Designing a minibinder for a hookworm peptidase domain

The target is a Peptidase A2 domain-containing protein from Ancylostoma duodenale, possibly a single domain of it: MYVEAKVNQRPVSFLLDTGSDMTLLNENVWRSMGAPKLEKTNVVVKNASGSSVKIHGKLWCEFEIKGSRSEGYAYVTPHNSLLGLEWIQKNKNMSYYMRMMVAEVKADQNGNVAIEEVVP

The starting minibinder is: DSEFIMDAFMGIANKFDQNKKLRKKFDKIVKKNAKEAVKEFKKLIKEFPEYKVEAEVLILMYQGKPIPPELREKLKEKLSQ

Backbone model:
């Protein structure tokens, strides 16, 4: 599932990835923003096969998802842009959306059951 | 469709910011389990009848039921204004 956002006033299409804590920004998107200066980072990101994902650095961003604005680091990578849990959790309404998905799946047990995503 | 569900939920949640009393109730409801949330959204329709369409869509989401095309169109009209 793709989510459209504004990142530093630029439209960005993210793949929603609830399995990733970090939000990744594709290097070509970063370059199209004028290649703003990246901060060094020690973060290690691994793909599904356990291999490390290359990270060029981190960028502090203002982001807007579906009309709700927040701020956070994106990690610039040669790979596709991914919307991760850290940014999702900073957006109050997006957090509510994620809770609704959990409530729908585990309605009859309690309201704090681990999320299992409802997807096709 | 999952993109519609996300767009609709986010649009409704953003719209509820227009009414502080409604927003406070909404904030409490979303922390409940689905069965309790549905009961509370039905009460919201009685207290805030101008938000009936939004609440009906939320009820269906929490029940895991599809949103009928007519209700989708009504919601789009409500969220565009």
């Amino acid at each position: 599932m793709y989510v459209e956002a504004k990142v530093n006033q630029r439209p960005v299409s993210f793949l929603l990835d609830t399995g990733s804590d970090m939000t990744l920004l594709n290097e070509n998107v970063w370059r199209s923003m004028g290649a703003p200066k990246l901060e060094k980072t020690n973060v290690v990101v691994k793909n599904a096969s356990g291999s490390s994902v290359k990270i060029h650095g981190k960028l502090w961003c203002e982001f807007e998802i579906k009309g709700s604005r927040s701020e956070g680091y994106a990690y610039v990578t040669p790979h596709n842009s991914l919307l991760g849990l850290e940014w999702i959790q900073k957006n109050k309404n997006m957090s509510y959306y994620m809770r609704m998905m959990v409530a729908e799946v585990k309605a009859d047990q309690n309201g704090n059951v681990a999320i299992e995503e409802v997807v096709p | 469709d999952s993109e519609f569900i996300m767009d609709a939920f986010m649009g409704i949640a953003n719209k509820f910011d227009q009414n502080k009393k409604l927003r406070k109730k909404f904030d409490k409801i979303v922390k409940k389990n689905a069965k309790e949330a549905v009961k509370e959204f039905k009460k919201l329709i009685k207290e805030f009848p101008e938000y009936k369409v939004e609440a009906e869509v939320l009820i269906l989401m929490y029940q895991g039921k599809p949103i009928p095309p007519e209700l989708r169109e009504k919601l789009k009209e409500k969220l565009s204004q």

All structures and binding effects described here are computed predictions, not measurements.

What happens when the starting binder, our first parent, takes I5→Q, D27→E and M61→E?

Prediction: The trial ranks about level, and the parent stays. In helix 2, E27 keeps the salt bridge to target K92 and still rests against Y96, but loses aspartate's hydrogen bond to that tyrosine. Q5 still grazes target Y97, E61 still meets M100, and binder N14 loses a hydrogen bond to target S68. Together these changes appear tolerable.

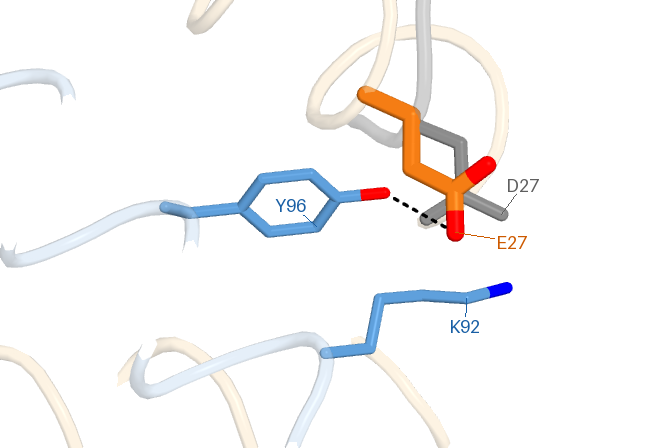
D27→E beside target K92 and Y96, with the old side chain gray, the new one orange and target residues blue. In every panel, a dashed line is a polar contact in that particular model; the text follows the consensus of the predictions, so the two can differ.

How do S2→M, F9→M and K31→E fare together?

Prediction: They rank far worse and are dropped. In helix 1, M9 reaches the same target residues as phenylalanine, Y96, Y97 and M100. Binder M2 gains contact with target M1, and position 31 still only brushes target R99. The contacts do not explain the fall, though flexible methionine may fill this aromatic patch less well than a flat ring.

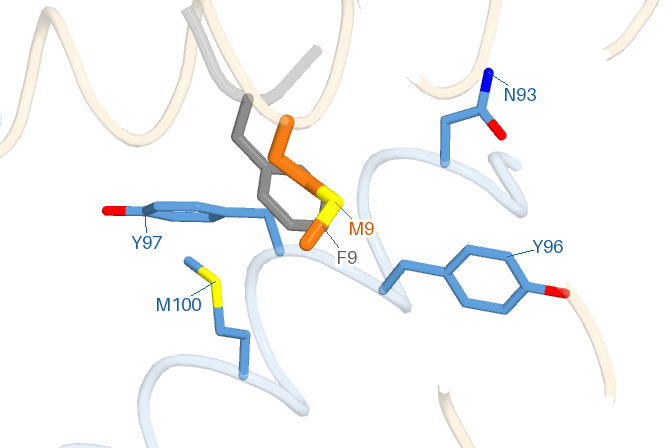
F9→M with target N93, Y96, Y97 and M100.

What does I5→V do by itself?

Prediction: The ranking hardly moves, so the parent remains. Isoleucine in helix 1 only skims target Y97 and M100, and valine skims those and M101. One methyl group seems to matter little at this edge.

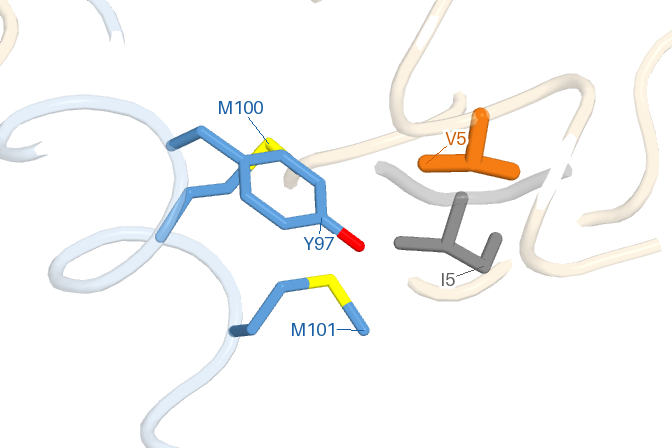
I5→V near target Y97, M100 and M101.

And M10→L, further along helix 1?

Prediction: This too comes out roughly even and is not kept. Leucine, a hydrophobe of similar size, takes over methionine's contacts with target K66, N93 and M94. The bond from binder N14 to target S68 disappears again, at no evident cost.

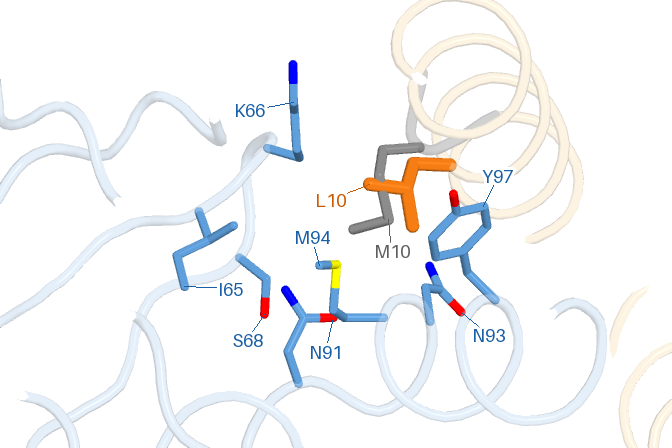
M10→L among target I65, K66, S68, N91, N93, M94 and Y97.

Suppose I5→V is combined with M10→V and A34→P?

Prediction: The combination comes out ahead and becomes the parent. V10 preserves the contacts with target K66, N93 and M94, while V5 remains peripheral. In helix 3, P34 settles against target A103, where alanine had no lasting contact. Binder E3 gains a hydrogen bond to the backbone of target Y2, and N14 loses its bond to S68. Since I5→V alone was neutral, the compact valine at 10 or the rigid proline may be responsible, but neither is tested alone.

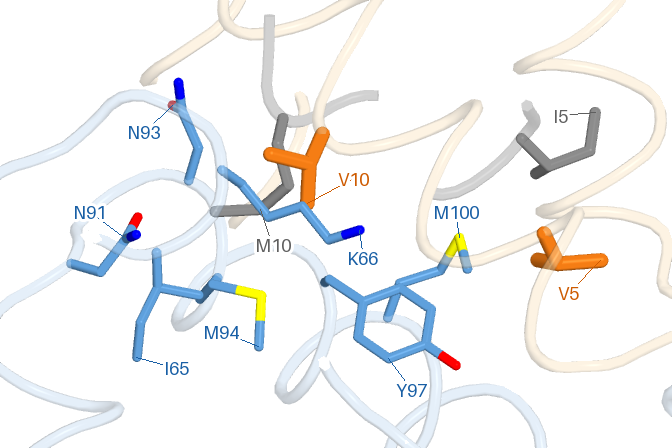
M10→V and I5→V with target I65, K66, N91, N93, M94, Y97 and M100.

Where do V5→I, F9→L and I67→V take this new parent?

Prediction: The trial falls far behind, with no reliable placement on the target, and is discarded. Position 5 merely regains its earlier isoleucine, and binder I67 lies in a loop without steady target contact. Suspicion therefore falls on removing the F9 ring from target Y96, Y97 and M100, although that is an inference.

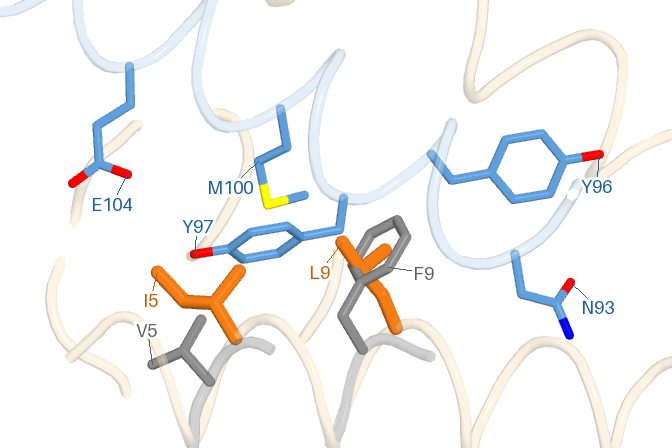
F9→L and V5→I with target N93, Y96, Y97, M100 and E104.

What if F9→L comes with F26→W and D27→E?

Prediction: This set also ranks far worse, and its binding arrangement is uncertain. In the parent, which stays, F9, F26 and D27 all touch target Y96. A smaller side chain at 9, a bulkier ring at 26 and a longer acid at 27 could jointly spoil the fit around that tyrosine.

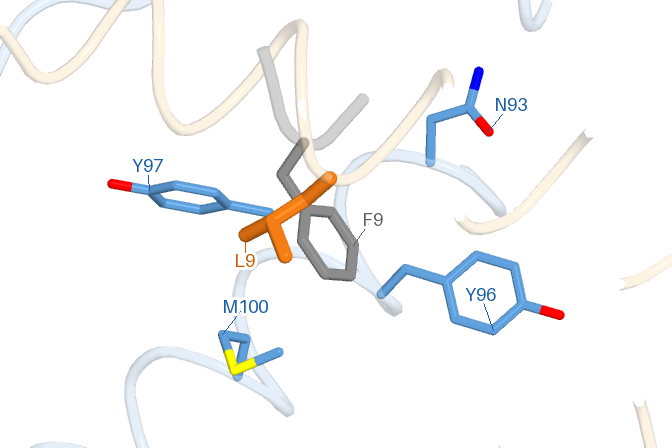
F9→L with target N93, Y96, Y97 and M100.

How does the binder respond to N14→L, D27→H and Y62→F?

Prediction: Binding is predicted to weaken greatly, no dependable complex emerges, and the parent stands. Leucine cannot make N14's side-chain hydrogen bonds to target N93 and the K66 backbone. Histidine removes the negative charge that D27 offers target K92, and position 62, in helix 4 against target M100, loses its hydroxyl. This trial cannot separate their effects.

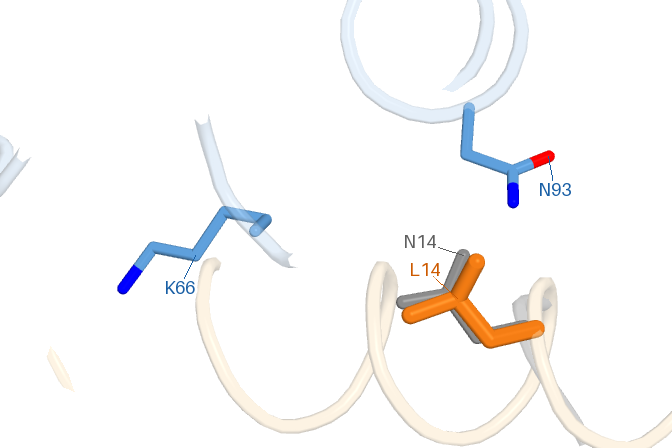
N14→L beside target K66 and N93, with the variant laid onto the parent's pose.

What about E3→Q, near the binder's amino terminus?

Prediction: It ranks better and is carried forward as the new parent. Glutamine keeps the hydrogen bond to the backbone of target Y2, while the contact with target M1 fades. No added contact explains the gain. A neutral amide may be easier to withdraw from water than a charged carboxylate, and it can donate hydrogen bonds as well as accept them.

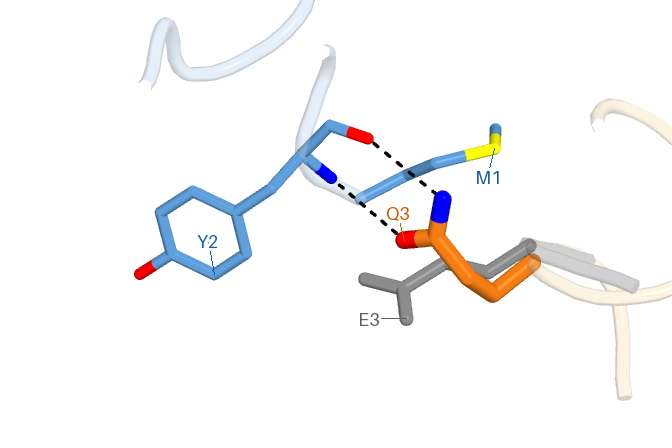
E3→Q beside target M1 and Y2.

Now consider M6→E, F9→L and Y62→Q: what follows?

Prediction: The variant lands far behind, cannot be placed with confidence, and is set aside. The parent's M6, in helix 1, nestles among target M1, V3, M94 and Y97, a greasy site where a carboxylate would probably be costly. The other substitutions remove aromatic rings from target M100, so any of them could contribute.

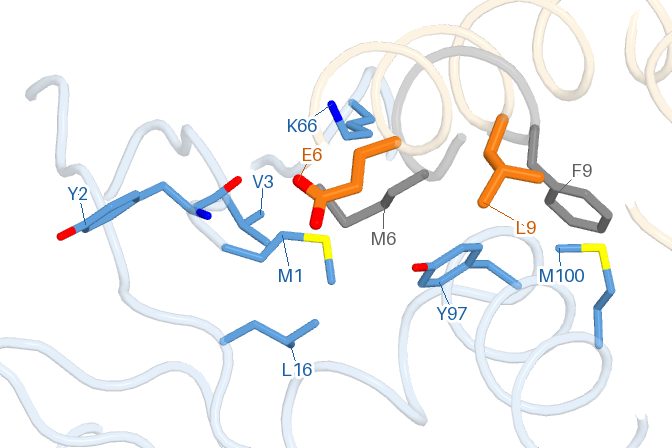
M6→E and F9→L with target M1, Y2, V3, L16, K66, Y97 and M100, with the variant laid onto the parent's pose.

What comes of A13→Q, N33→F and P34→V?

Prediction: They rank far worse, leaving the pose in doubt and the parent in place. Little A13, in helix 1, sits against target N93, where glutamine may lack room. Valine replaces the proline that meets target A103, and phenylalanine enters a binder loop with no steady target contact. Either crowding or a changed approach to helix 3 is plausible.

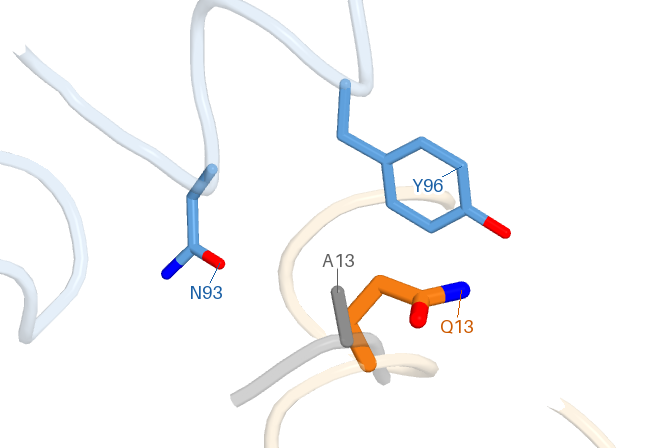
A13→Q near target N93 and Y96.

Does N14→H alone change anything?

Prediction: The ranking is about the same, and asparagine stays. Histidine gives up the hydrogen bonds to target N93 and the K66 backbone and leans on target G67 instead. Binder M6 also loses touch with target M94. Those particular hydrogen bonds thus seem dispensable, at least with this polar replacement.

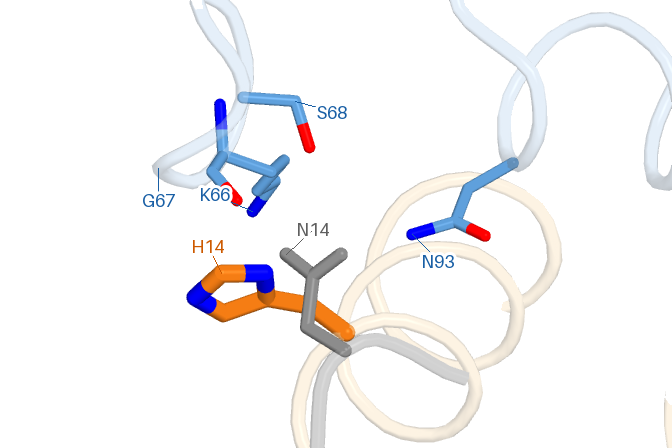
N14→H with target K66, G67, S68 and N93.

And N14→L alone?

Prediction: It comes out far behind, without a trustworthy pose, and is rejected. Because histidine also loses asparagine's bonds, their loss cannot be the whole explanation. More likely, a branched, wholly nonpolar side chain suits the polar surroundings of target K66 and N93 poorly. This substitution could by itself account for the earlier fall of the trial containing it.

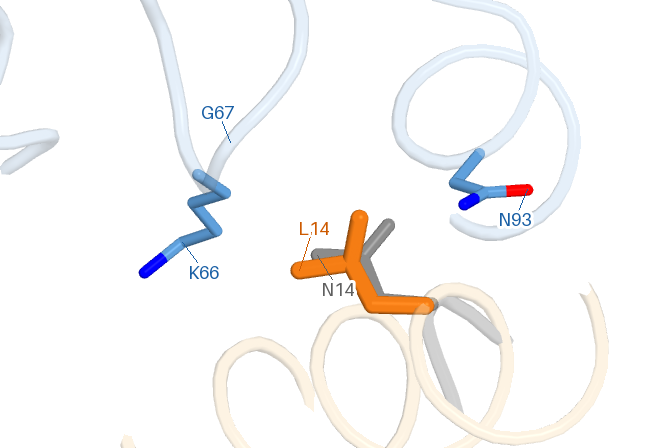
N14→L with target K66, G67 and N93, with the variant laid onto the parent's pose.

What is the effect of M6→R, F9→M and R23→Y?

Prediction: The trial ranks far below the parent, which remains, and yields no convincing complex. Arginine brings charge to the hydrophobic site around target V3 and M94, and methionine replaces the ring beside Y96 and Y97. In helix 2, tyrosine displaces an arginine that hydrogen-bonds to target N93. The blame cannot be apportioned.

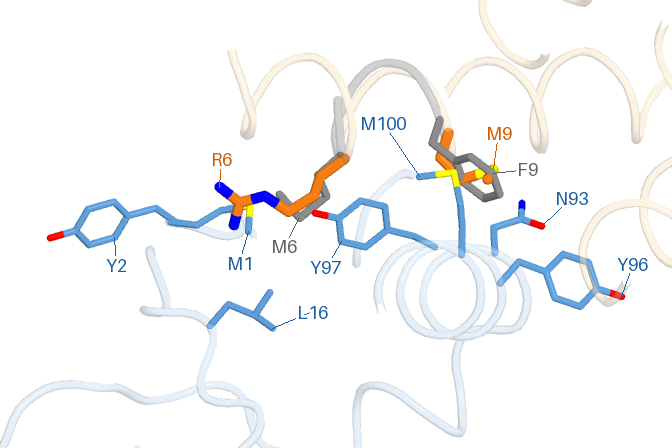
M6→R and F9→M with target M1, Y2, L16, N93, Y96, Y97 and M100, with the variant laid onto the parent's pose.

How does R23→F do on its own?

Prediction: It is predicted to weaken binding sharply and is not adopted. R23 lies near the like-charged target K92, so removing it might look attractive. Phenylalanine does lie against target K92 and Y96, but the hydrogen bond to N93 goes. The K92 salt bridge passes from binder D27 to D17, V10 loses target M94, and P34 gains target A107. The new contacts apparently fail to repay the disturbed polar network.

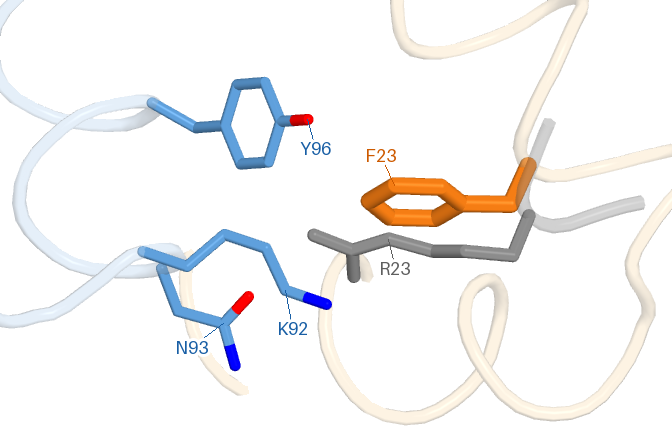
R23→F with target K92, N93 and Y96.

What do Q3→N, V10→F and K31→L bring?

Prediction: They rank far worse, so the parent holds. F10 extends its contacts to target I65 and Y97, and L31, in helix 2, stays against target R99 while adding a backbone hydrogen bond to it. The shorter N3, however, loses its hold on target Y2. That loss, or crowding by the ring at 10, may outweigh the additions. More contacts need not mean a better design.

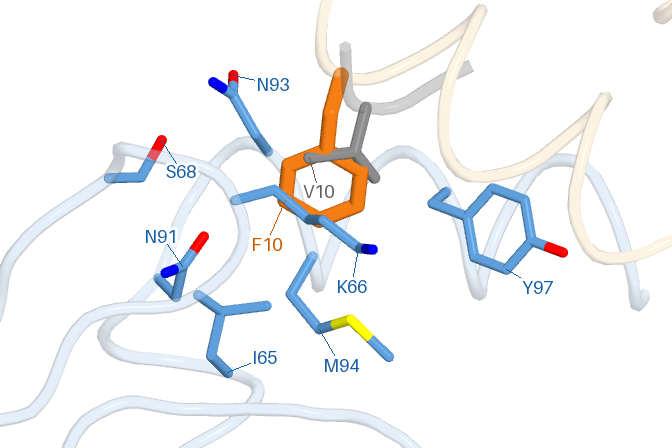
V10→F among target I65, K66, S68, N91, N93, M94 and Y97.

What happens with F9→M, K31→I and P34→I?

Prediction: The variant comes out behind and is not kept. The binder shifts: M9 retains target Y96 and M100 but loses Y97, I31 leaves R99 to graze V118, and I34 moves from A103 to A114 and I115. Binder Q3 trades target Y2 for Y97, and M6 leaves target M1 and V3. Although binder S2 and V5 gain contacts with target E104 and M100 respectively, the new seating seems a poorer fit.

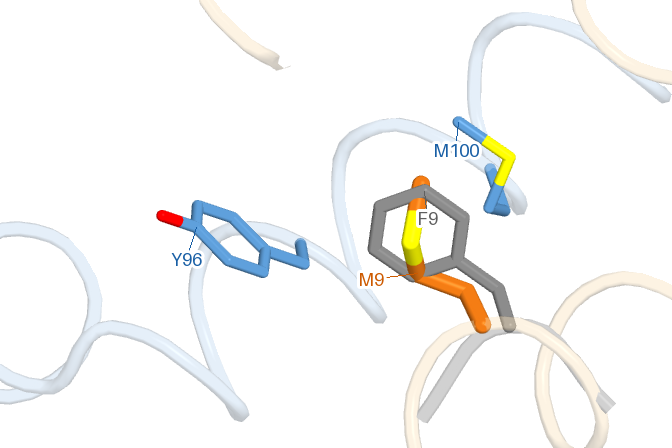
F9→M with target Y96 and M100, with the old binder laid onto the new pose.

The best design overall carries E3→Q, I5→V, M10→V and A34→P. It ranks far better than the start, and its interface is predicted with confidence.

Its sequence is: DSQFVMDAFVGIANKFDQNKKLRKKFDKIVKKNPKEAVKEFKKLIKEFPEYKVEAEVLILMYQGKPIPPELREKLKEKLSQ

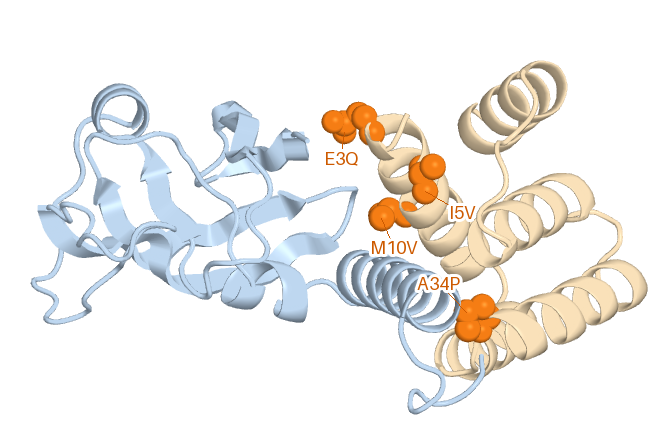
The final complex, with the target pale blue, the binder pale orange and side chains that differ from the start as orange spheres.

So what does this target want? The predictions favor a hydrophobic core with a polar border. Binder M6 fills the site formed by target M1, V3, M94 and Y97, and F9 covers Y96, Y97 and M100. Every trial that charges position 6 or replaces F9 ranks worse, though always alongside other substitutions. Binder F26 and V30 flank target Y96, while M61 and Y62 meet M100. A modest aliphatic side chain suits position 10, and the best design has small A13 against target N93, P34 against A103 and K31 against R99. Position 5 is forgiving.

Along the border, the predictions favor neutral glutamine at binder position 3 for the target Y2 backbone, asparagine or histidine at 14, and arginine at 23 for target N93. They also retain acids at 7 and 27, opposite target K66 and K92. The clearest things to avoid are leucine at 14 and phenylalanine at 23, each of which alone is predicted to weaken binding greatly.